# A minibinder against a sigma-70 family RNA polymerase sigma factor

The binder covered one face of a helix and the nearby C-terminal tail of a sigma-70 family RNA polymerase sigma factor from Eubacteriales. This surface mixes charged side chains with a few nonpolar and aromatic ones. All structures and binding effects described here were predicted by computation, and none was measured.

Target sequence: MTDYNKVEELLEEYANLDIEIKGLEYQIKIEGVKGISYNDMPGSPLPSNKSPIENELNKIRKLKDDKLYLEIKKEAIDNMLRILDESEHKLIILKYIKKLSNQQIASQMHMHENSISNKKKNILIKLYPYAMKHKLIKS

Starting binder, 94 residues: SESADSIEGQLKSAVSRGGARGGAAFAERVAAEGTLDDLKELRYALKDPELIRALYRRVFPDEDPEEISAESADELRKKFIRRLYARAVARASQ

The two are predicted to dock like this:
Amino acid sequence: MTDYNKVEELLEEYANLDIEIKGLEYQIKIEGVKGISYNDMPGSPLPSNKSPIENELNKIRKLKDDKLYLEIKKEAIDNMLRILDESEHKLIILKYIKKLSNQQIASQMHMHENSISNKKKNILIKLYPYAMKHKLIKS
Amino acid sequence: SESADSIEGQLKSAVSRGGARGGAAFAERVAAEGTLDDLKELRYALKDPELIRALYRRVFPDEDPEEISAESADELRKKFIRRLYARAVARASQ
Repeated sequence: MTDYNKVEELLEEYANLDIEIKGLEYQIKIEGVKGISYNDMPGSPLPSNKSPIENELNKIRKLKDDKLYLEIKKEAIDNMLRILDESEHKLIILKYIKKLSNQQIASQMHMHENSISNKKKNILIKLYPYAMKHKLIKS
Repeated sequence: SESADSIEGQLKSAVSRGGARGGAAFAERVAAEGTLDDLKELRYALKDPELIRALYRRVFPDEDPEEISAESADELRKKFIRRLYARAVARASQ
């Protein structure tokens, strides 16, 4: 119960998920162009025991699988965060997405800096059972 | 970890011992007891199109068998994992 560091690691990953998903989308597009090039090659082999097109399709499938995993993980974290009230959610955004210092967060939220650290810890503890419910960490 | 202890090794063992029924029970246990990382490993381990269809039919028997047969194995595999996850989260909310 007391090890909320796993939730903090999830929030640190969460900040990067949109960028990672977009990167995979771009990689999938690039691999699709390569598949078109194979089809345009003079004397392009239609099915044999070894096919560059089959290898390319397997690579695209793996990229799509990786993207799907990240999309599900992002959705799970989004759902976990829905249990937070407005001020709790704002603190999480400022701390983990915008990566502001506790002093900067305290200024924007009109709180004392010491209170930011305590509020963050209480949020992480609150999120822990929901991280387990959404299969983000092991019980 | 050893191949026998991996999700893939455990799936192969469950199918070897109990056929599609064994594989389906294992997949359901992964969703109920594991994490998203375990479901990712399960998705990767599901390589045989006919096994994928057999597991899907057993775990989700209310879905139209003609639609299961008509859908590509890749799409069915993704749908299987998403439905397993959604059901596990829904049951955890009760």

The binder's helices 3 and 6 lay against the target helix from Arg61 to Lys73 and reached the tail around His134 and Lys135. Each mutant was compared with the parent sequence, the best design up to that point. Residues below are the binder's unless assigned to the target.

## A70L/S93D

Ala70 had no steady target contact, while Ser93 hydrogen-bonded to target Lys133. In the model, the substitutions appeared to improve binding, and this mutant became the parent. Asp93 formed a salt bridge with that lysine, a plausible source of the gain, although Leu70, still out of contact, was not tested separately.

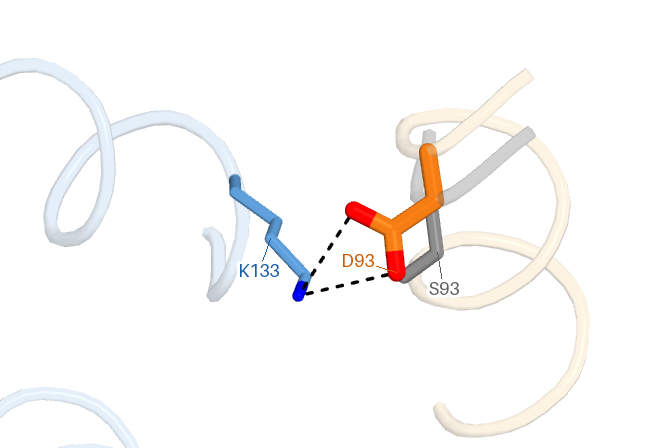
S93D beside target Lys133, with the old side chain gray, the new one orange and target residues blue. These views use one predicted model apiece and draw its polar contacts as dashes; the discussion ignores those that don't recur across predictions.

## R77D/Y85L

Arg77 sat near the like-charged target Arg61. Tyr85 rested against target Ile72, His134 and Lys135 and hydrogen-bonded to the His134 backbone. When the pair was modeled, the complex was greatly destabilized, with no reliable binding arrangement. Leucine lacks tyrosine's reach and hydroxyl, so the link between target helix and tail may have failed, though Asp77 could also be responsible.

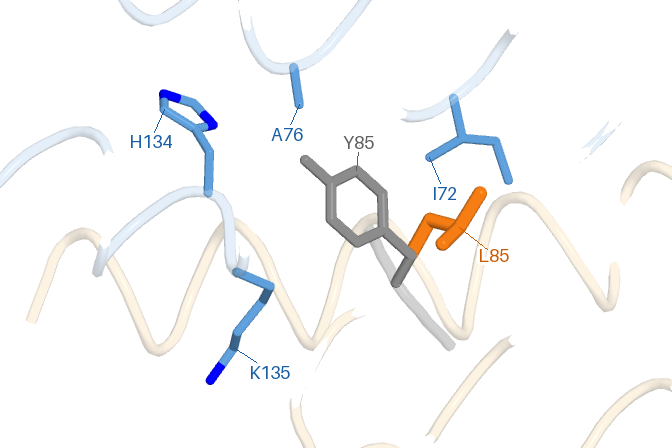
Y85L laid onto the parent's pose, with target Ile72, Ala76, His134 and Lys135.

## K47R/K78R

Lys47 grazed target Arg61, and Lys78 leaned on target Leu68. Carrying both arginines, the binder was much improved in predicted binding and became the parent. Arg47 made no steady contact. Arg78 kept Leu68, lay against target Lys64 despite their like charges, and formed a salt bridge with target Asp65. The binder's Glu75 also paired with Lys64. Arginine's longer reach and broad guanidinium group probably organized this charged patch.

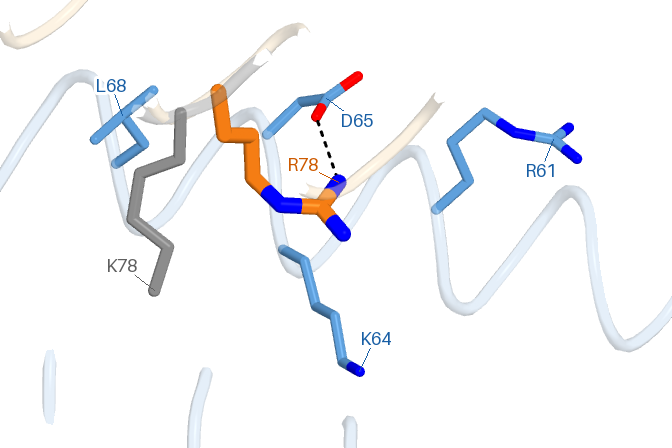
K78R with target Arg61, Lys64, Asp65 and Leu68.

## A31F/K40R/E75D/V89L

Ala31 brushed target Lys135, Lys40 lay on target Tyr69, Glu75 paired with target Lys64, and Val89 touched target His134. The computed outcome was strongly negative for binding, and the binder could not be placed reliably. Crowding at the tail or the shorter reach of Asp75 might explain this.

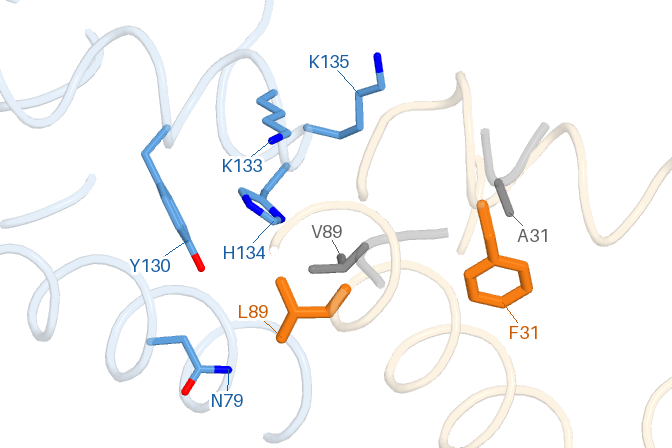
V89L and A31F with target Lys133, His134 and Lys135.

## R78K/D93S

Arg78 contacted target Lys64, Asp65 and Leu68, and Asp93 paired with target Lys133. In the model, these reversions appeared to leave the binder far worse at binding. Lys78 kept only Leu68, Ser93 made just a hydrogen bond, and Glu75 lost target Lys64. Positive charge alone seemed insufficient at position 78.

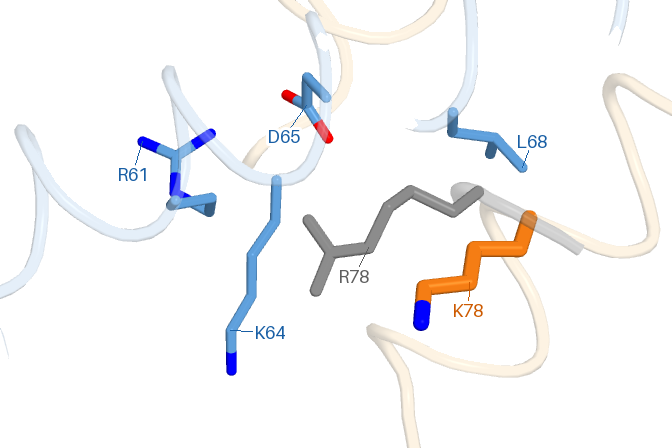
R78K with target Arg61, Lys64, Asp65 and Leu68.

## G34Y/L36V

Gly34 skimmed target Lys135. Leu36 nestled among target Ile72, Lys73 and Lys135, with a backbone-to-backbone hydrogen bond to the last. When modeled, the complex was sharply destabilized. Val36 kept that bond but lay against only Lys73, and Tyr34 added little. Valine was probably too short to fill the space between helix and tail.

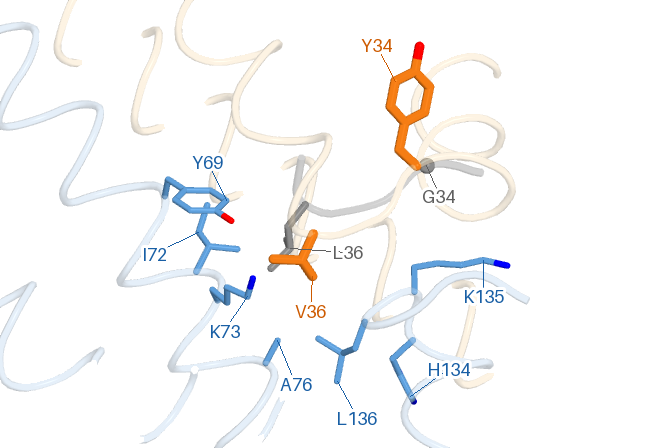
L36V and G34Y with target Ile72, Lys73 and Lys135.

## I81L/A88N

Ile81 rested on target Leu68, and Ala88 lightly met target Lys135. This mutant was severely impaired in predicted binding. Neither new residue held a steady contact, and the binder's Glu75 and Tyr85 also lost interactions, suggesting that helix 6 sat less well.

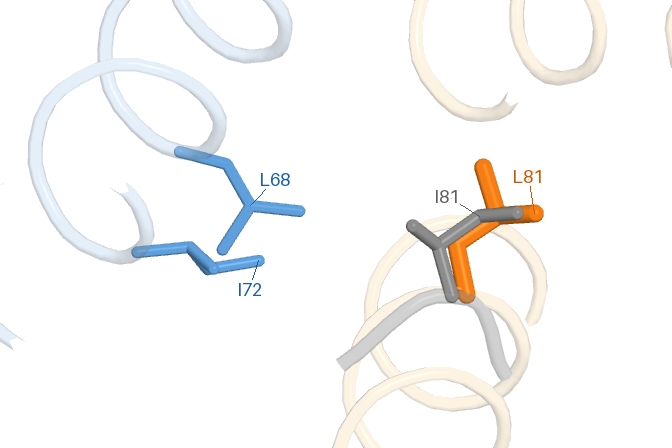
I81L with target Leu68 and Ile72.

## A88V/V89I

Ala88 and Val89 faced target Lys135 and His134, respectively. The computed outcome was heavily negative, leaving no dependable model of the complex. Each substitution added little bulk, and the contacts do not explain so large a loss.

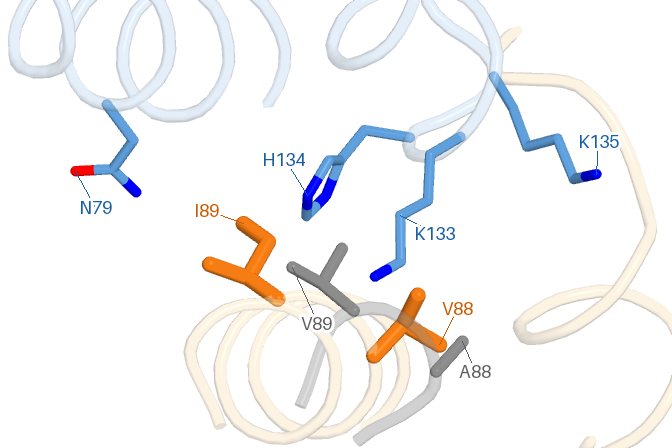
V89I and A88V with target Lys133, His134 and Lys135.

## A31Y/I81W

Ala31 lay at the fringe of target Lys135, and Ile81 touched target Leu68. In the model, the mutant appeared to bind far worse and found no convincing placement. Either aromatic ring may have been too large for its space.

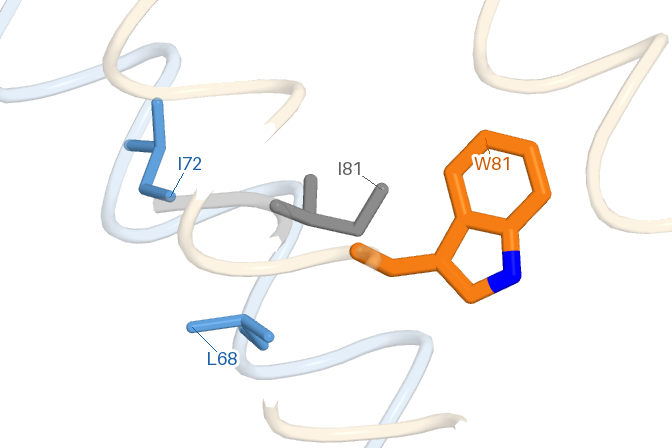
I81W with target Leu68 and Ile72.

## Q10K/K40H/R43L/Y44K

Gln10 had no steady target contact, and Lys40 lay on target Tyr69. Arg43 formed a salt bridge with target Asp65, and Tyr44 hydrogen-bonded to target Asp66. When modeled, the complex was stabilized, and this mutant became the parent. His40 touched Tyr69 and hydrogen-bonded to Asp66, Leu43 lay against Asp65, and the new lysines made little or no contact. Histidine's ring may suit these aromatic and acidic neighbors, while Arg77 and Arg78 still served Asp65, but no substitution was isolated.

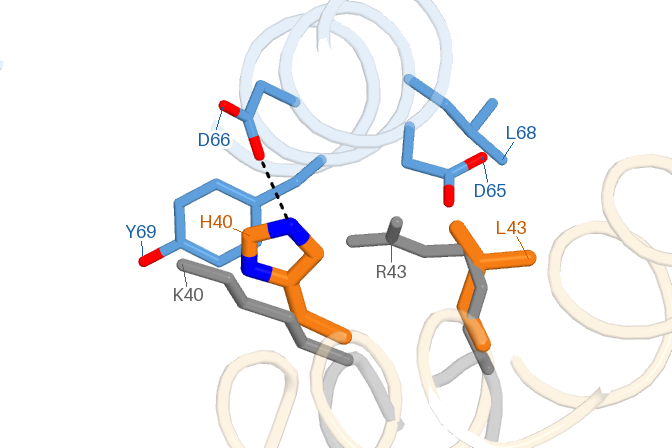
R43L and K40H with target Asp65, Asp66, Leu68 and Tyr69.

## R78M/R82Q

Arg78 now also hydrogen-bonded to the backbone of target Arg61. Arg82 lay on target Ile72 and paired with the target's Glu75. With both replaced, the binder was impaired in predicted binding. Met78 and Gln82 touched only target Leu68, suggesting that nonpolar contact could not replace the salt bridges.

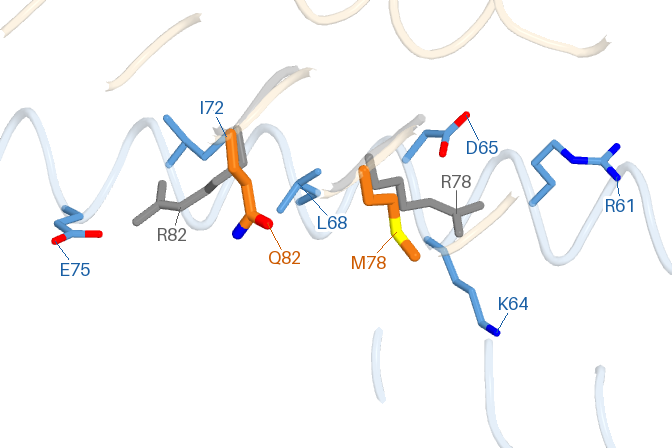
R78M and R82Q with target Lys64, Asp65, Leu68, Ile72 and Glu75.

## D37V/A88W

Asp37 hydrogen-bonded to target Tyr69, and Ala88 grazed target Lys135. The computed outcome was negative for binding. Val37 and Trp88 made only glancing contacts, and Leu36 lost target Tyr69, Ile72 and its backbone bond to Lys135. Unseating that leucine may have caused the decline.

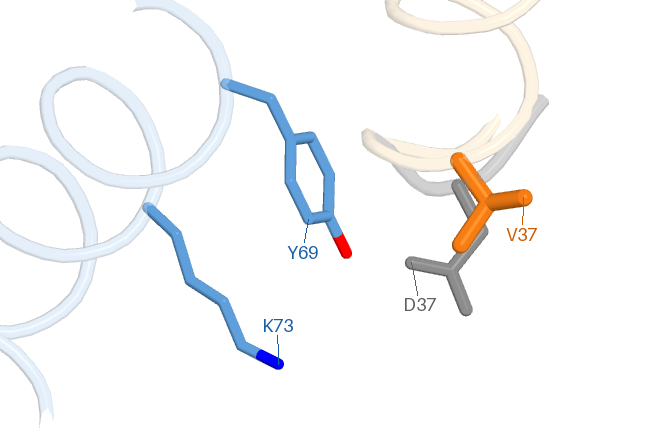
D37V with target Tyr69 and Lys73.

## D37A/V89R

Asp37 bonded to target Tyr69, while Val89 rested on target His134. In the model, the mutant appeared no better or worse at binding, and the parent stayed. Ala37 nearly lost Tyr69, whereas Arg89 kept His134 and added a hydrogen bond to it. The effects may have canceled, or both may have been small.

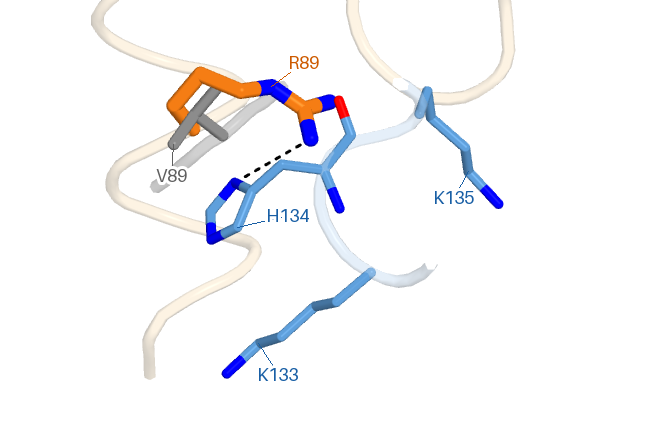
V89R with target Lys133, His134 and Lys135.

## L36Y/L43Y

Leu36 sat against target Tyr69, Ile72 and Lys73, and Leu43 against target Asp65. When the tyrosines were modeled, the complex was badly destabilized and its arrangement became uncertain. The rings were probably too bulky at one or both sites.

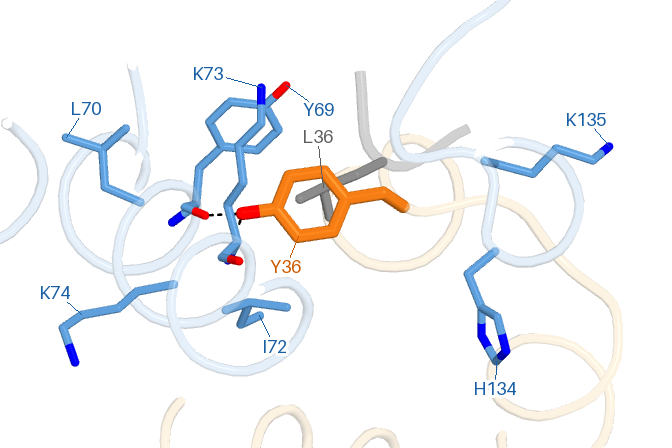
L36Y with target Tyr69, Ile72, Lys73 and Lys135.

## H40K/R78K/R82I/D93S

His40, Arg78, Arg82 and Asp93 made polar contacts with target Asp66, Asp65, Glu75 and Lys133, respectively. Carrying the four substitutions, the binder was greatly impaired in predicted binding. All four polar links vanished, although Lys40, Lys78 and Ile82 still touched target Tyr69, Leu68 and Ile72. The losses probably added up.

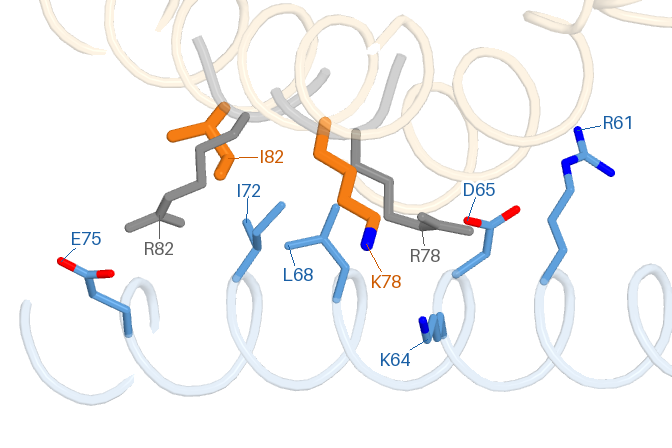
R78K and R82I with target Asp65, Leu68, Ile72 and Glu75.

## L36F/R78M

Leu36 joined the target helix to its tail, and Arg78 engaged the patch around target Asp65. The computed outcome was strongly negative. Phe36 reached further, to target Ala76 and Leu136, but lost the backbone bond to target Lys135. Met78 again kept only target Leu68. The extra nonpolar contact apparently did not repay the lost polar interactions.

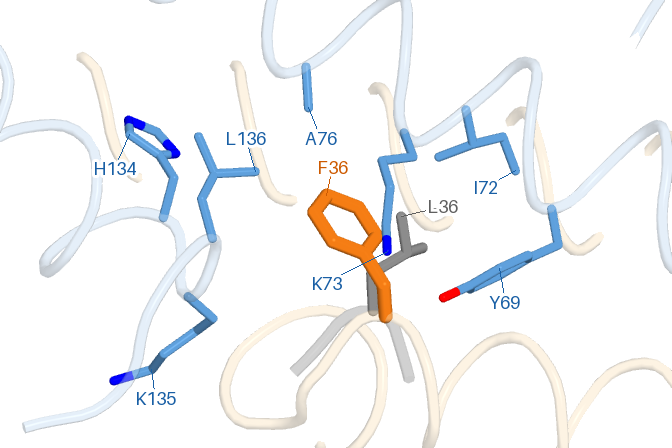
L36F with target Tyr69, Ile72, Lys73, Ala76, Lys135 and Leu136.

## A4P/A86R/A88S/D93S

Ala4 and Ala86 had no steady target contacts, Ala88 brushed target Lys135, and Asp93 paired with target Lys133. In the model, binding appeared essentially unchanged, so the parent was kept. Pro4 and Ser88 added no contacts. Arg86 gained a salt bridge with the target's Glu75, perhaps offsetting Ser93's return to a plain hydrogen bond. This suggests that Arg78 was the larger loss in the earlier R78K/D93S mutant.

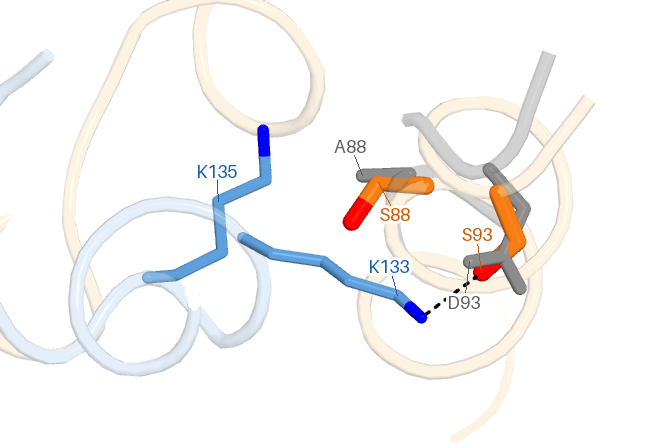
D93S and A88S with target Lys133 and Lys135.

## A32R/L36A/R78F/Y85I

Ala32, Leu36 and Tyr85 all hydrogen-bonded to the target's tail, and Arg78 paired with target Asp65. When modeled, the complex was drastically destabilized, with no trustworthy binding mode. Both ends of the interface were probably weakened at once.

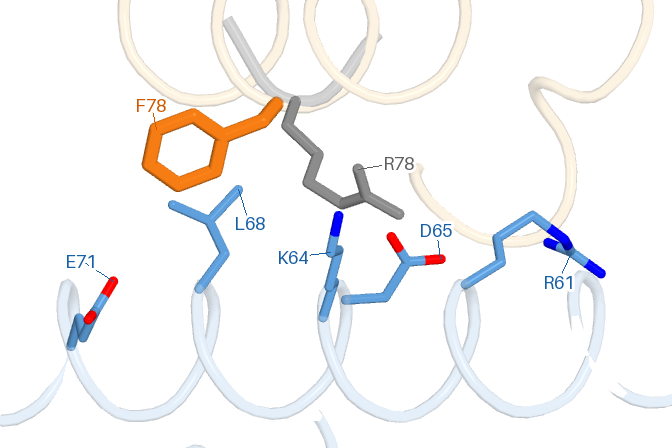
R78F laid onto the parent's pose, with target Arg61, Lys64, Asp65 and Leu68.

## What this target wants from a binder

The best design carried Q10K/K40H/R43L/Y44K/K47R/A70L/K78R/S93D. It was predicted to bind far better than the starting binder, with a confidently modeled interface.

Final sequence: SESADSIEGKLKSAVSRGGARGGAAFAERVAAEGTLDDLHELLKALRDPELIRALYRRVFPDEDPEEISLESADELRRKFIRRLYARAVARADQ

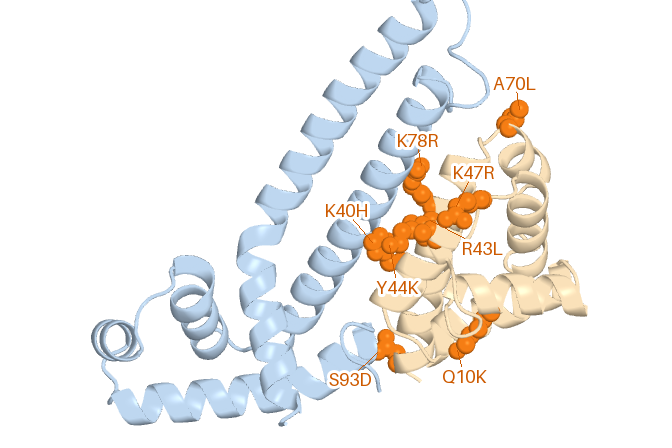
The final complex, with the target pale blue, the binder pale orange and side chains that differ from the start as orange spheres.

Because substitutions came in groups, preferences at single positions remain inferences. The predictions most consistently favored arginine at position 78, spanning target Arg61, Lys64, Asp65 and Leu68, with the binder's Glu75 nearby to pair with Lys64. Further along the target helix, they favored His40 against Asp66 and Tyr69, and Arg82 across Ile72 and the target's Glu75.

Between the target's helix and tail, the models favored a medium-sized aliphatic residue, Leu36, and the long, hydrogen-bonding aromatic Tyr85, supported by backbone bonds to target Lys135. An acid at position 93 suited target Lys133 but seemed replaceable, as did Asp37.

The predictions argued against replacing Arg78, even with lysine, against shrinking or enlarging Leu36, and against losing Tyr85. Mutants that put aromatic rings at positions 31, 81 or 88 also fared worse, as did those swapping Ile81 or Val89 for similar aliphatic residues.